# Refining a minibinder against a RimI-like acetylase

The starting design was a 66-residue minibinder with two helices and a pair of strands between them. It had no reliably predicted position on its target, a ribosomal protein S18 acetylase RimI-like enzyme from Hyphomicrobiales. Every structure and binding outcome here was computed, and none was measured.

Target sequence: MIDVRMATPDEDEVLVRHYLKIWDSYGTPPEHYRPDAAARILSFIRSGREERCLTSFLAIVDGEIAGSASCQLHQSPFPEVIREEQRLHGYIWSVYVADAFRRRGIASALTNKAADYLKSIGCTTAVIHASDAGEPVYRAARFELAKEMRLQFPAE

Starting design: SELERLIRRFRRYERRFRRLGRGRLSKRSDGSLSYDYDPAGFESEEEAFAFLALVRKIRRLERAQR

Structure prediction before any mutation:
Amino acid sequence: MIDVRMATPDEDEVLVRHYLKIWDSYGTPPEHYRPDAAARILSFIRSGREERCLTSFLAIVDGEIAGSASCQLHQSPFPEVIREEQRLHGYIWSVYVADAFRRRGIASALTNKAADYLKSIGCTTAVIHASDAGEPVYRAARFELAKEMRLQFPAE
Amino acid sequence: SELERLIRRFRRYERRFRRLGRGRLSKRSDGSLSYDYDPAGFESEEEAFAFLALVRKIRRLERAQR
């Protein structure tokens, strides 16, 4: 039985740990992290609740925290010129499931709850940047691929 | 006005959370909203979501008046 609930502010440290674990899972060398990475994540979460309707969810399985996800109003780097009734994007990020709980539908449950929340606050669209591992989950949740193009500059 | 009506609804939540000791909800003197809440102060998840929708609408209307 998967129970997905809103995280409390007392649980922000869990969210910090989960986000760092996502970066660890990408093979991030320890020296690439900022010295104050944890504090930056915490500050982002706290300000997000006040400024972007940020809300986080925990998945509880057998009394244990099995995963989390966060979501918020999406901030564009360009002027927003379309009425919110027609275009209001929400963003889901930091979808994390602990290894011991993988392949039990937890990522899907977290994603669906986050999408329900974004819809409830008026979003017309939920946006997520999917990892390769996450893409099948989000396709099953009826997300469609959109295009982001990247140019990697060589190190010199 | 619609904004005044919504702010009155926010103030009811502010009073409830203060009474229950479930965190702080406040509207700052510059007109912005500040909240640090414990979701257990809501009667249901549906109410919590409705509260956050209320907050978004208040902020939207305040930005439109600037």

Each step made replacements in the working design, meaning the best binder up to that point, and was compared with it.

## Step 1: E45R and R63G

Both replacements lay in the binder's second helix, where Glu45 and Arg63 had no assignable partners. In silico, the pair lowered affinity for the target and was dropped. The variant could not be placed reliably either, so no contacts explained the result.

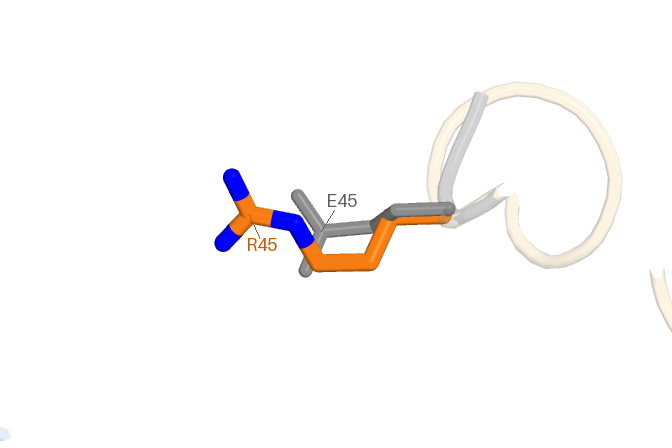
E45R with the old binder laid onto the new pose, the old side chain gray and the new orange; target residues, blue in close-ups, are too distant to appear. Here and below, any dashes link polar atoms that lie close in one sampled model; the description keeps to bonds found in a majority of the models.

## Step 2: Y35V and A40R

Binder Tyr35 lay in the second strand and Ala40 in the following loop, neither with a defined contact. The predicted interaction benefited greatly, and this variant became the working design.

The binder now had a definite position. Val35 rested against target Glu50 and made a backbone hydrogen bond to it, while Arg40 lay against target Thr8 and formed a salt bridge with Asp10. Valine suits strands and arginine complements an acidic loop, so either could have helped.

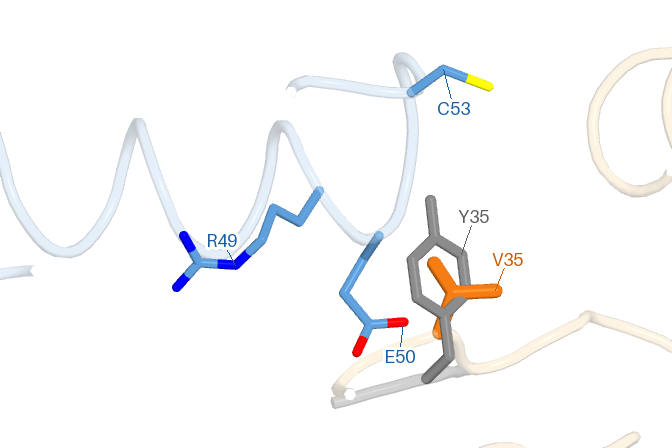
Y35V beside target Arg49, Glu50 and Cys53.

## Step 3: V35D and R56Y

Binder Val35 held target Glu50. Arg56, in the binder's second helix, touched target Leu73 and Leu88, paired with Glu84 and hydrogen-bonded to the Ile121 backbone. With V35D and R56Y in place, predicted binding fell sharply, and both were discarded.

No dependable pose remained. Aspartate may have been repelled by Glu50, or the rigid tyrosine ring may have fitted poorly.

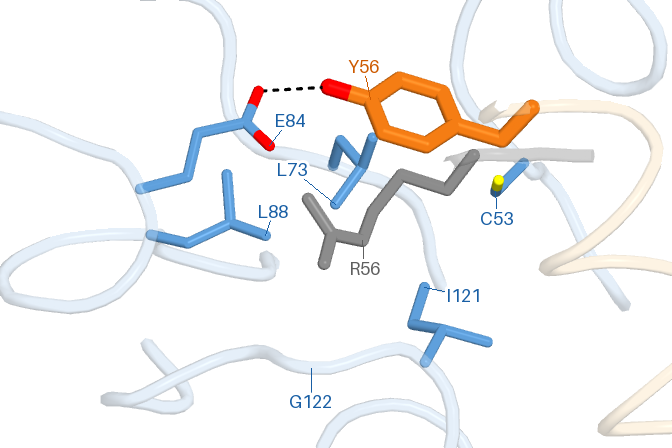
R56Y among target Cys53, Leu73, Glu84, Leu88 and Ile121.

## Step 4: Y37I and R40A

Tyr37, in the binder's second strand, grazed target Met6, Pro9 and Thr55, while binder Arg40 engaged target Thr8 and Asp10. The computed call on these replacements was far worse, and the working design stood.

Ile37 only brushed Pro9, Ala40 had no lasting partner, and binder Val35 lost its backbone hydrogen bond. Removing the loop's salt bridge plausibly contributed, although its cost could not be separated from that of Y37I.

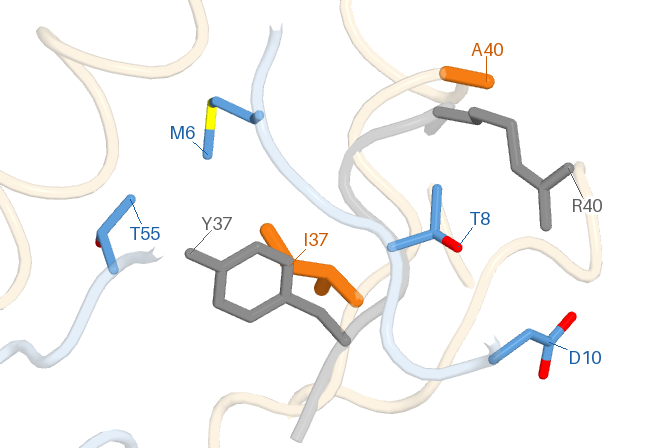
Y37I and R40A with target Met6, Thr8, Asp10 and Thr55.

## Step 5: D38A and R56K

Binder Asp38 ended the second strand against target Pro9, and binder Arg56 reached target Leu73, Glu84, Leu88 and Ile121. Judged against the working design, the variant's modelled hold was far looser, so it was set aside.

It had no settled position. Lysine preserved the positive charge, which suggested that the loss came from its different shape and hydrogen bonding, from removing Asp38, or both.

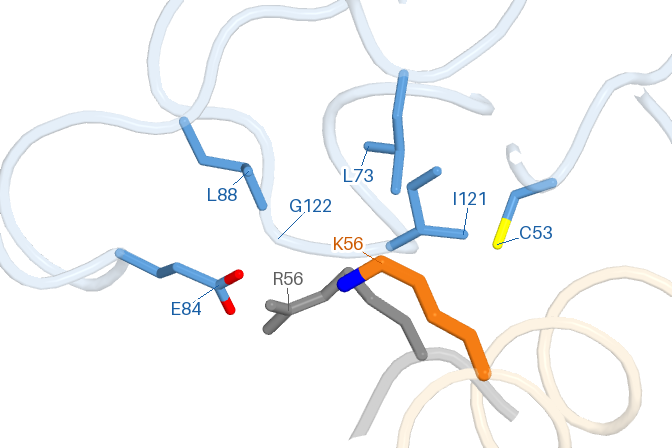
R56K among target Leu73, Glu84, Leu88 and Ile121.

## Step 6: A53Q and R60K

On the binder's second helix, Ala53 sat against target Ile121 and Arg60 formed a salt bridge with target Glu84. In silico, the replacements lowered affinity greatly, and neither was kept.

The pose became uncertain. Glutamine may have crowded a spot suited to alanine, and the shorter lysine may have reached Glu84 less well.

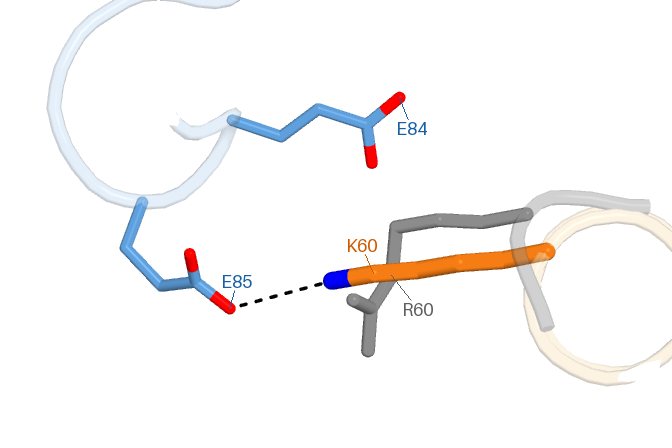
R60K near target Glu84 and Glu85.

## Step 7: V35F and D38N

Along the binder's second strand, Val35 bonded to target Glu50 and Asp38 leaned on target Pro9. The modelled interaction suffered badly, leaving the working design unchanged.

Phe35 only skimmed Glu50, Asn38 hardly reached target Thr8, and binder Ala48 lost contact with target Met6. The strand seemed less well seated, perhaps because of the bulky ring, though D38N could also have been responsible.

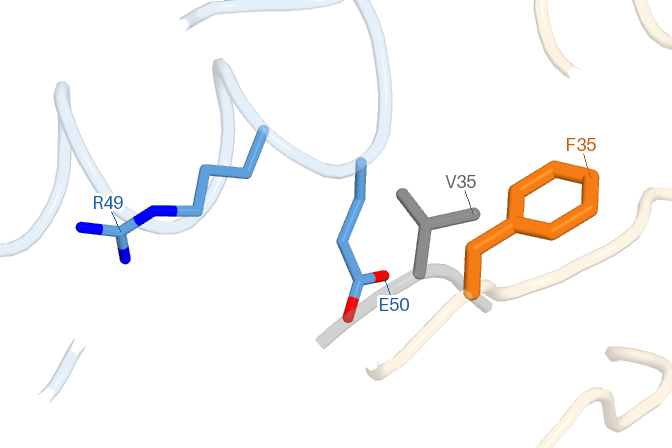
V35F beside target Arg49 and Glu50.

## Step 8: R56V and A64R

Binder Arg56 contacted target Leu73, Glu84, Leu88 and Ile121, whereas Ala64, near the end of the same helix, had no regular partner. With both replacements in place, predicted binding rose, and this became the working design.

Val56 nestled against Ile121, and Arg64 formed a salt bridge with target Glu85. Binder Tyr37 gained contact with target Arg49 and hydrogen bonds to Thr55 and the Leu54 backbone. Despite its many contacts, Arg56 was therefore replaceable in this combination. A compact nonpolar contact, the new charge pair or both may have outweighed its loss.

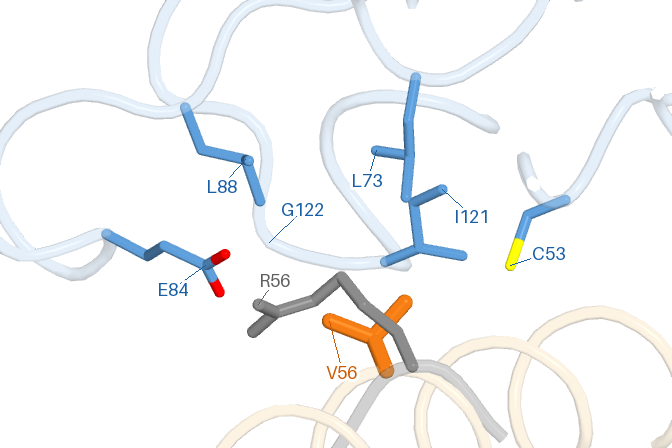
R56V among target Cys53, Leu73, Glu84, Leu88 and Ile121.

## Step 9: P39F and L52W

Pro39, in the binder's loop, touched target Met6, and Leu52, in its second helix, touched target Cys53 and Tyr117. The computed call was far worse, and the pair was abandoned.

The variant could not be placed with confidence. Two large aromatic groups may have overfilled the interface, and losing proline may have slackened the loop.

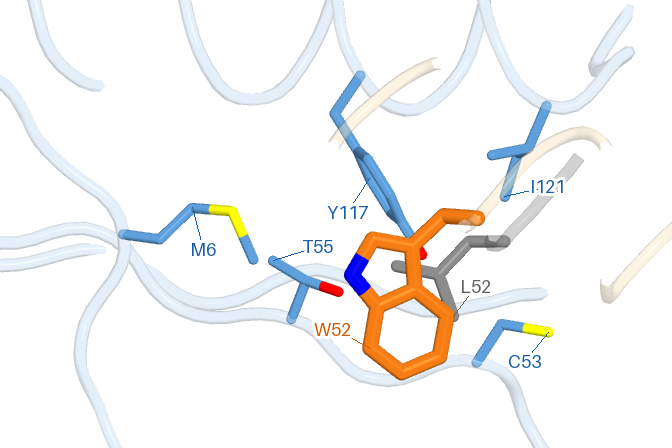
L52W with target Met6, Cys53, Thr55, Tyr117 and Ile121.

## Step 10: R28A and R64E

Arg28, in the binder's first strand, formed a salt bridge with target Glu50, as binder Arg64 did with target Glu85. Against the working design, the variant's predicted hold was looser, so it was not retained.

Ala28 made no consistent contact, and Glu64 put a negative charge near Glu85. Losing two attractions while adding a repulsion was the likely cause, though each replacement's share was unknown.

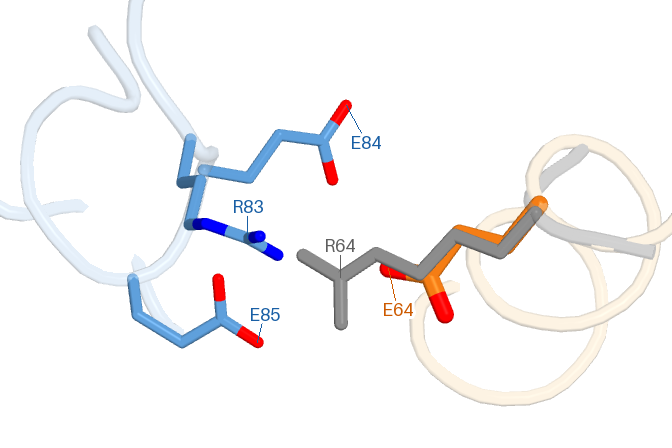
R64E near target Arg83, Glu84 and Glu85.

## Step 11: V35K and L52M

Binder Val35 made its backbone hydrogen bond to target Glu50, and binder Leu52 lay against target Cys53 and Tyr117. In silico, these replacements cut affinity substantially and were dropped.

Met52 kept leucine's partners. Lys35 touched target Arg46 and Glu50, with backbone hydrogen bonds to Arg49 and Glu50, while binder Tyr37 lost its contacts with target Arg49 and Leu54. These mixed changes did not explain so large a decline.

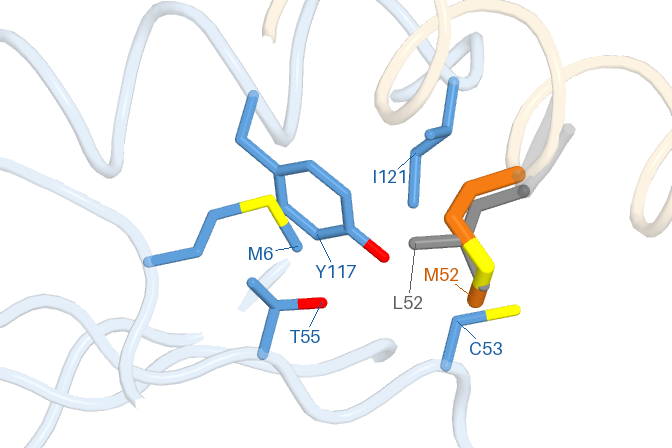
L52M with target Cys53, Tyr117 and Ile121.

## Step 12: V35H and E45R

Binder Val35 bonded to target Glu50, and binder Glu45 formed a salt bridge with Lys113 on a target helix. The predicted interaction suffered heavily, and the working design stayed.

No trustworthy pose emerged. Arginine would have faced Lys113 with a like charge, and histidine may have suited the strand less well than valine.

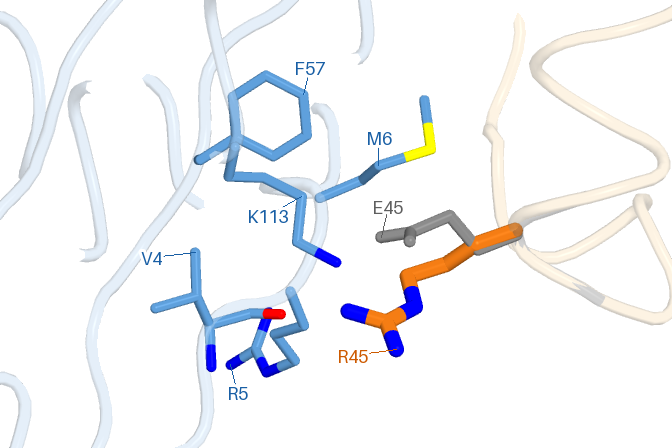
E45R, with the variant laid onto the earlier design's pose, near target Val4, Met6, Phe57 and Lys113.

## Step 13: R59K and R60K

On the binder's second helix, Arg59 hydrogen-bonded to the backbone of target Glu50, and Arg60 paired with target Glu84 and Glu85. With the lysines in place, computed binding fell, so the arginines were kept.

Lys59 preserved the hydrogen bond, but Lys60 paired only with Glu85, and binder Val35 lost its backbone bond. Arginine's broad guanidinium group may have spanned the neighbouring glutamates better than lysine's single amine.

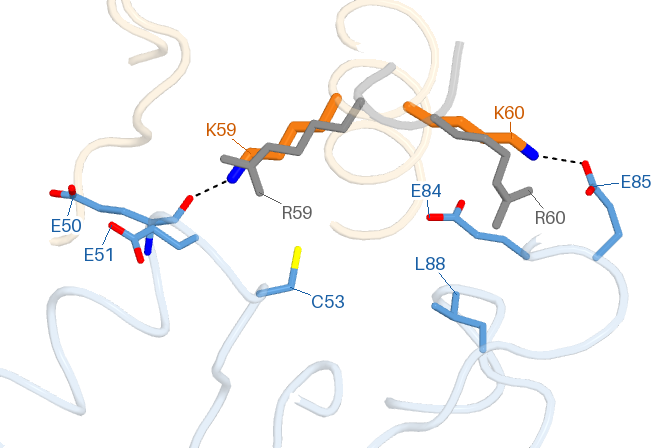
R59K and R60K with target Glu50, Glu51, Glu84 and Glu85.

## Step 14: L52N

Binder Leu52 rested against target Cys53 and Tyr117. Judged against the working design, the L52N variant's predicted hold was firmer, and the replacement was carried forward.

Asn52 gave up Cys53 but stayed against Tyr117 and hydrogen-bonded to it. Binder Pro39 and Arg60 gained packing against target Thr8 and Glu84, respectively, and binder Asp36 no longer sat near the like charge of target Glu50, although binder Tyr37 lost contacts. This lone replacement earned the credit, probably because a small amide suited the tyrosine's polar hydroxyl.

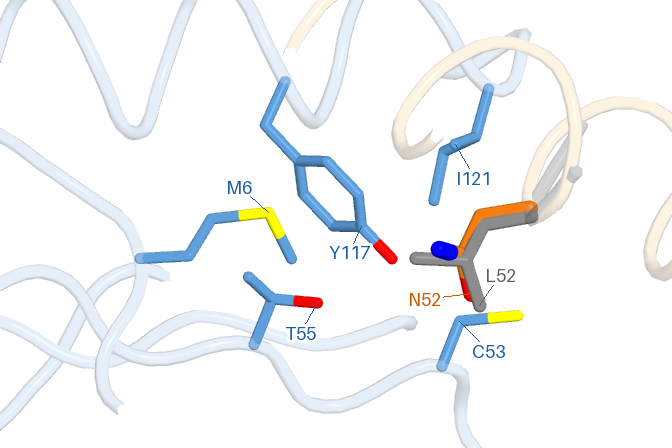
L52N with target Cys53, Thr55 and Tyr117.

## Step 15: A48V

Ala48, in the binder's second helix, lay against Met6 on a target strand. In silico, A48V lowered affinity, and alanine stayed.

Val48 still touched Met6, and binder Pro39 gained contact with target Pro9, so the contacts offered no clear explanation. Branched valine may have been too bulky here or less comfortable in a helix.

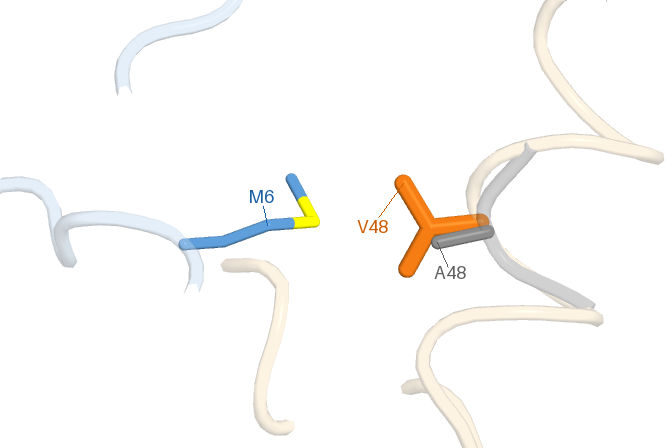
A48V beside target Met6.

## Step 16: R40A and N52L

Binder Arg40 engaged target Thr8 and Asp10, while binder Asn52 hydrogen-bonded to target Tyr117. The modelled interaction suffered greatly, and neither replacement was kept.

Ala40 had no stable contact, and Leu52 touched Tyr117 without the hydrogen bond. Exchanging leucine and asparagine alone had made a more moderate difference, so this large decline suggested that Arg40 mattered too.

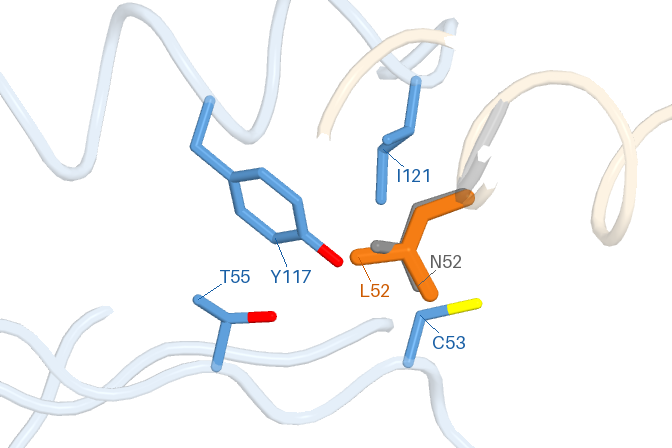
N52L with target Cys53, Thr55, Tyr117 and Ile121.

## Step 17: Y37W and R64Q

Binder Tyr37 lightly touched target Met6, Pro9 and Thr55, and binder Arg64 paired with target Glu85. With these replacements in place, predicted binding fell, and the working design stood.

Trp37 settled against Met6, but Gln64 scarcely reached Glu85. The added packing may have failed to repay the lost salt bridge, or tryptophan may have carried its own cost.

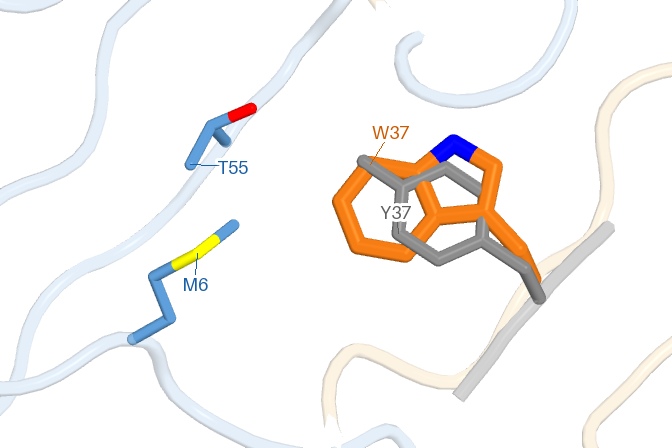
Y37W beside target Met6 and Thr55.

## Step 18: L33V and R60N

Leu33, in the binder's second strand, grazed target Glu50, while binder Arg60 bridged target Glu84 and Glu85. The computed call was worse, and the variant was discarded.

Val33 remained marginal, Asn60 touched Glu84 without either salt bridge, and binder Val35 lost its backbone hydrogen bond. Removing the positive charge was a plausible cause, though L33V was not tested alone.

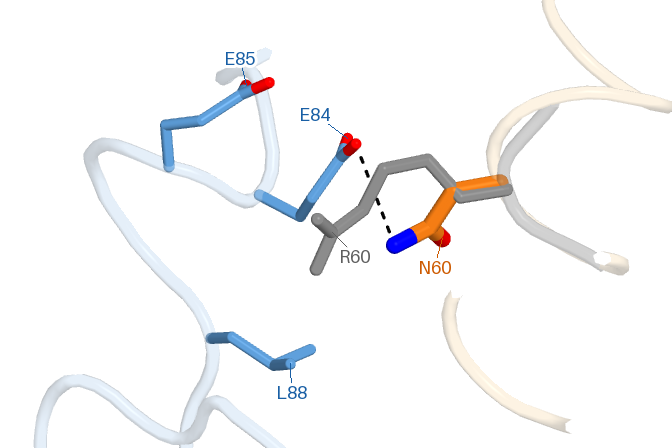
R60N near target Glu84, Glu85 and Leu88.

## The final design

The best design was the one from step 14, carrying Y35V, A40R, L52N, R56V and A64R. Its predicted binding was far better than the starting design's, and its interface was modelled with confidence.

Final design: SELERLIRRFRRYERRFRRLGRGRLSKRSDGSLSVDYDPRGFESEEEAFAFNALVVKIRRLERRQR

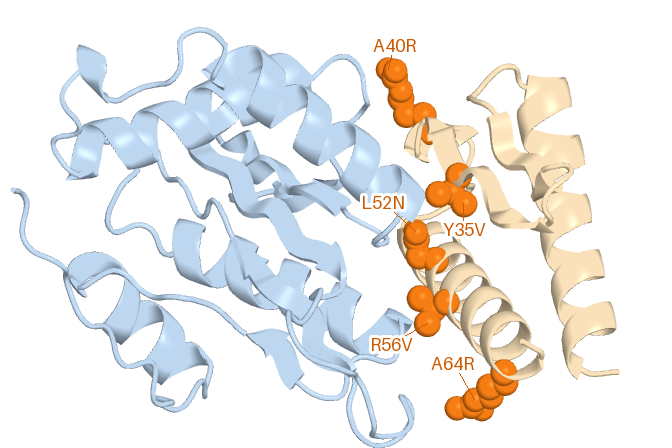
The whole final complex, with the target pale blue, the binder pale orange and side chains that differ from the start as orange spheres.

## What this target wants from a binder

The predictions favored arginines facing the target's acidic patches: binder Arg40 at target Asp10, binder Arg28 at target Glu50, and binder Arg60, Arg63 and Arg64 at the target's Glu84–Glu85 loop. Target Glu50 also made hydrogen bonds with binder Ser34, Arg59 and the Val35 backbone. Opposite target Lys113, the preferred binder residue was acidic Glu45.

Between these charged sites, the favored binder side chains were mostly compact: Val35 in the strand, Pro39 and Ala48 against target Met6, Val56 against target Ile121, and polar Asn52 at target Tyr117. Binder Phe49, never varied, supplied aromatic packing against target Phe57, Tyr117 and Ser120.

Only L52N and A48V were tested alone, so the other preferences were less certain. Within that limit, the predictions argued against placing like charges together, giving up arginine at binder positions 40, 60 or 64, putting charged or aromatic residues at 35, and adding bulk at 39, 48, 52 or 53.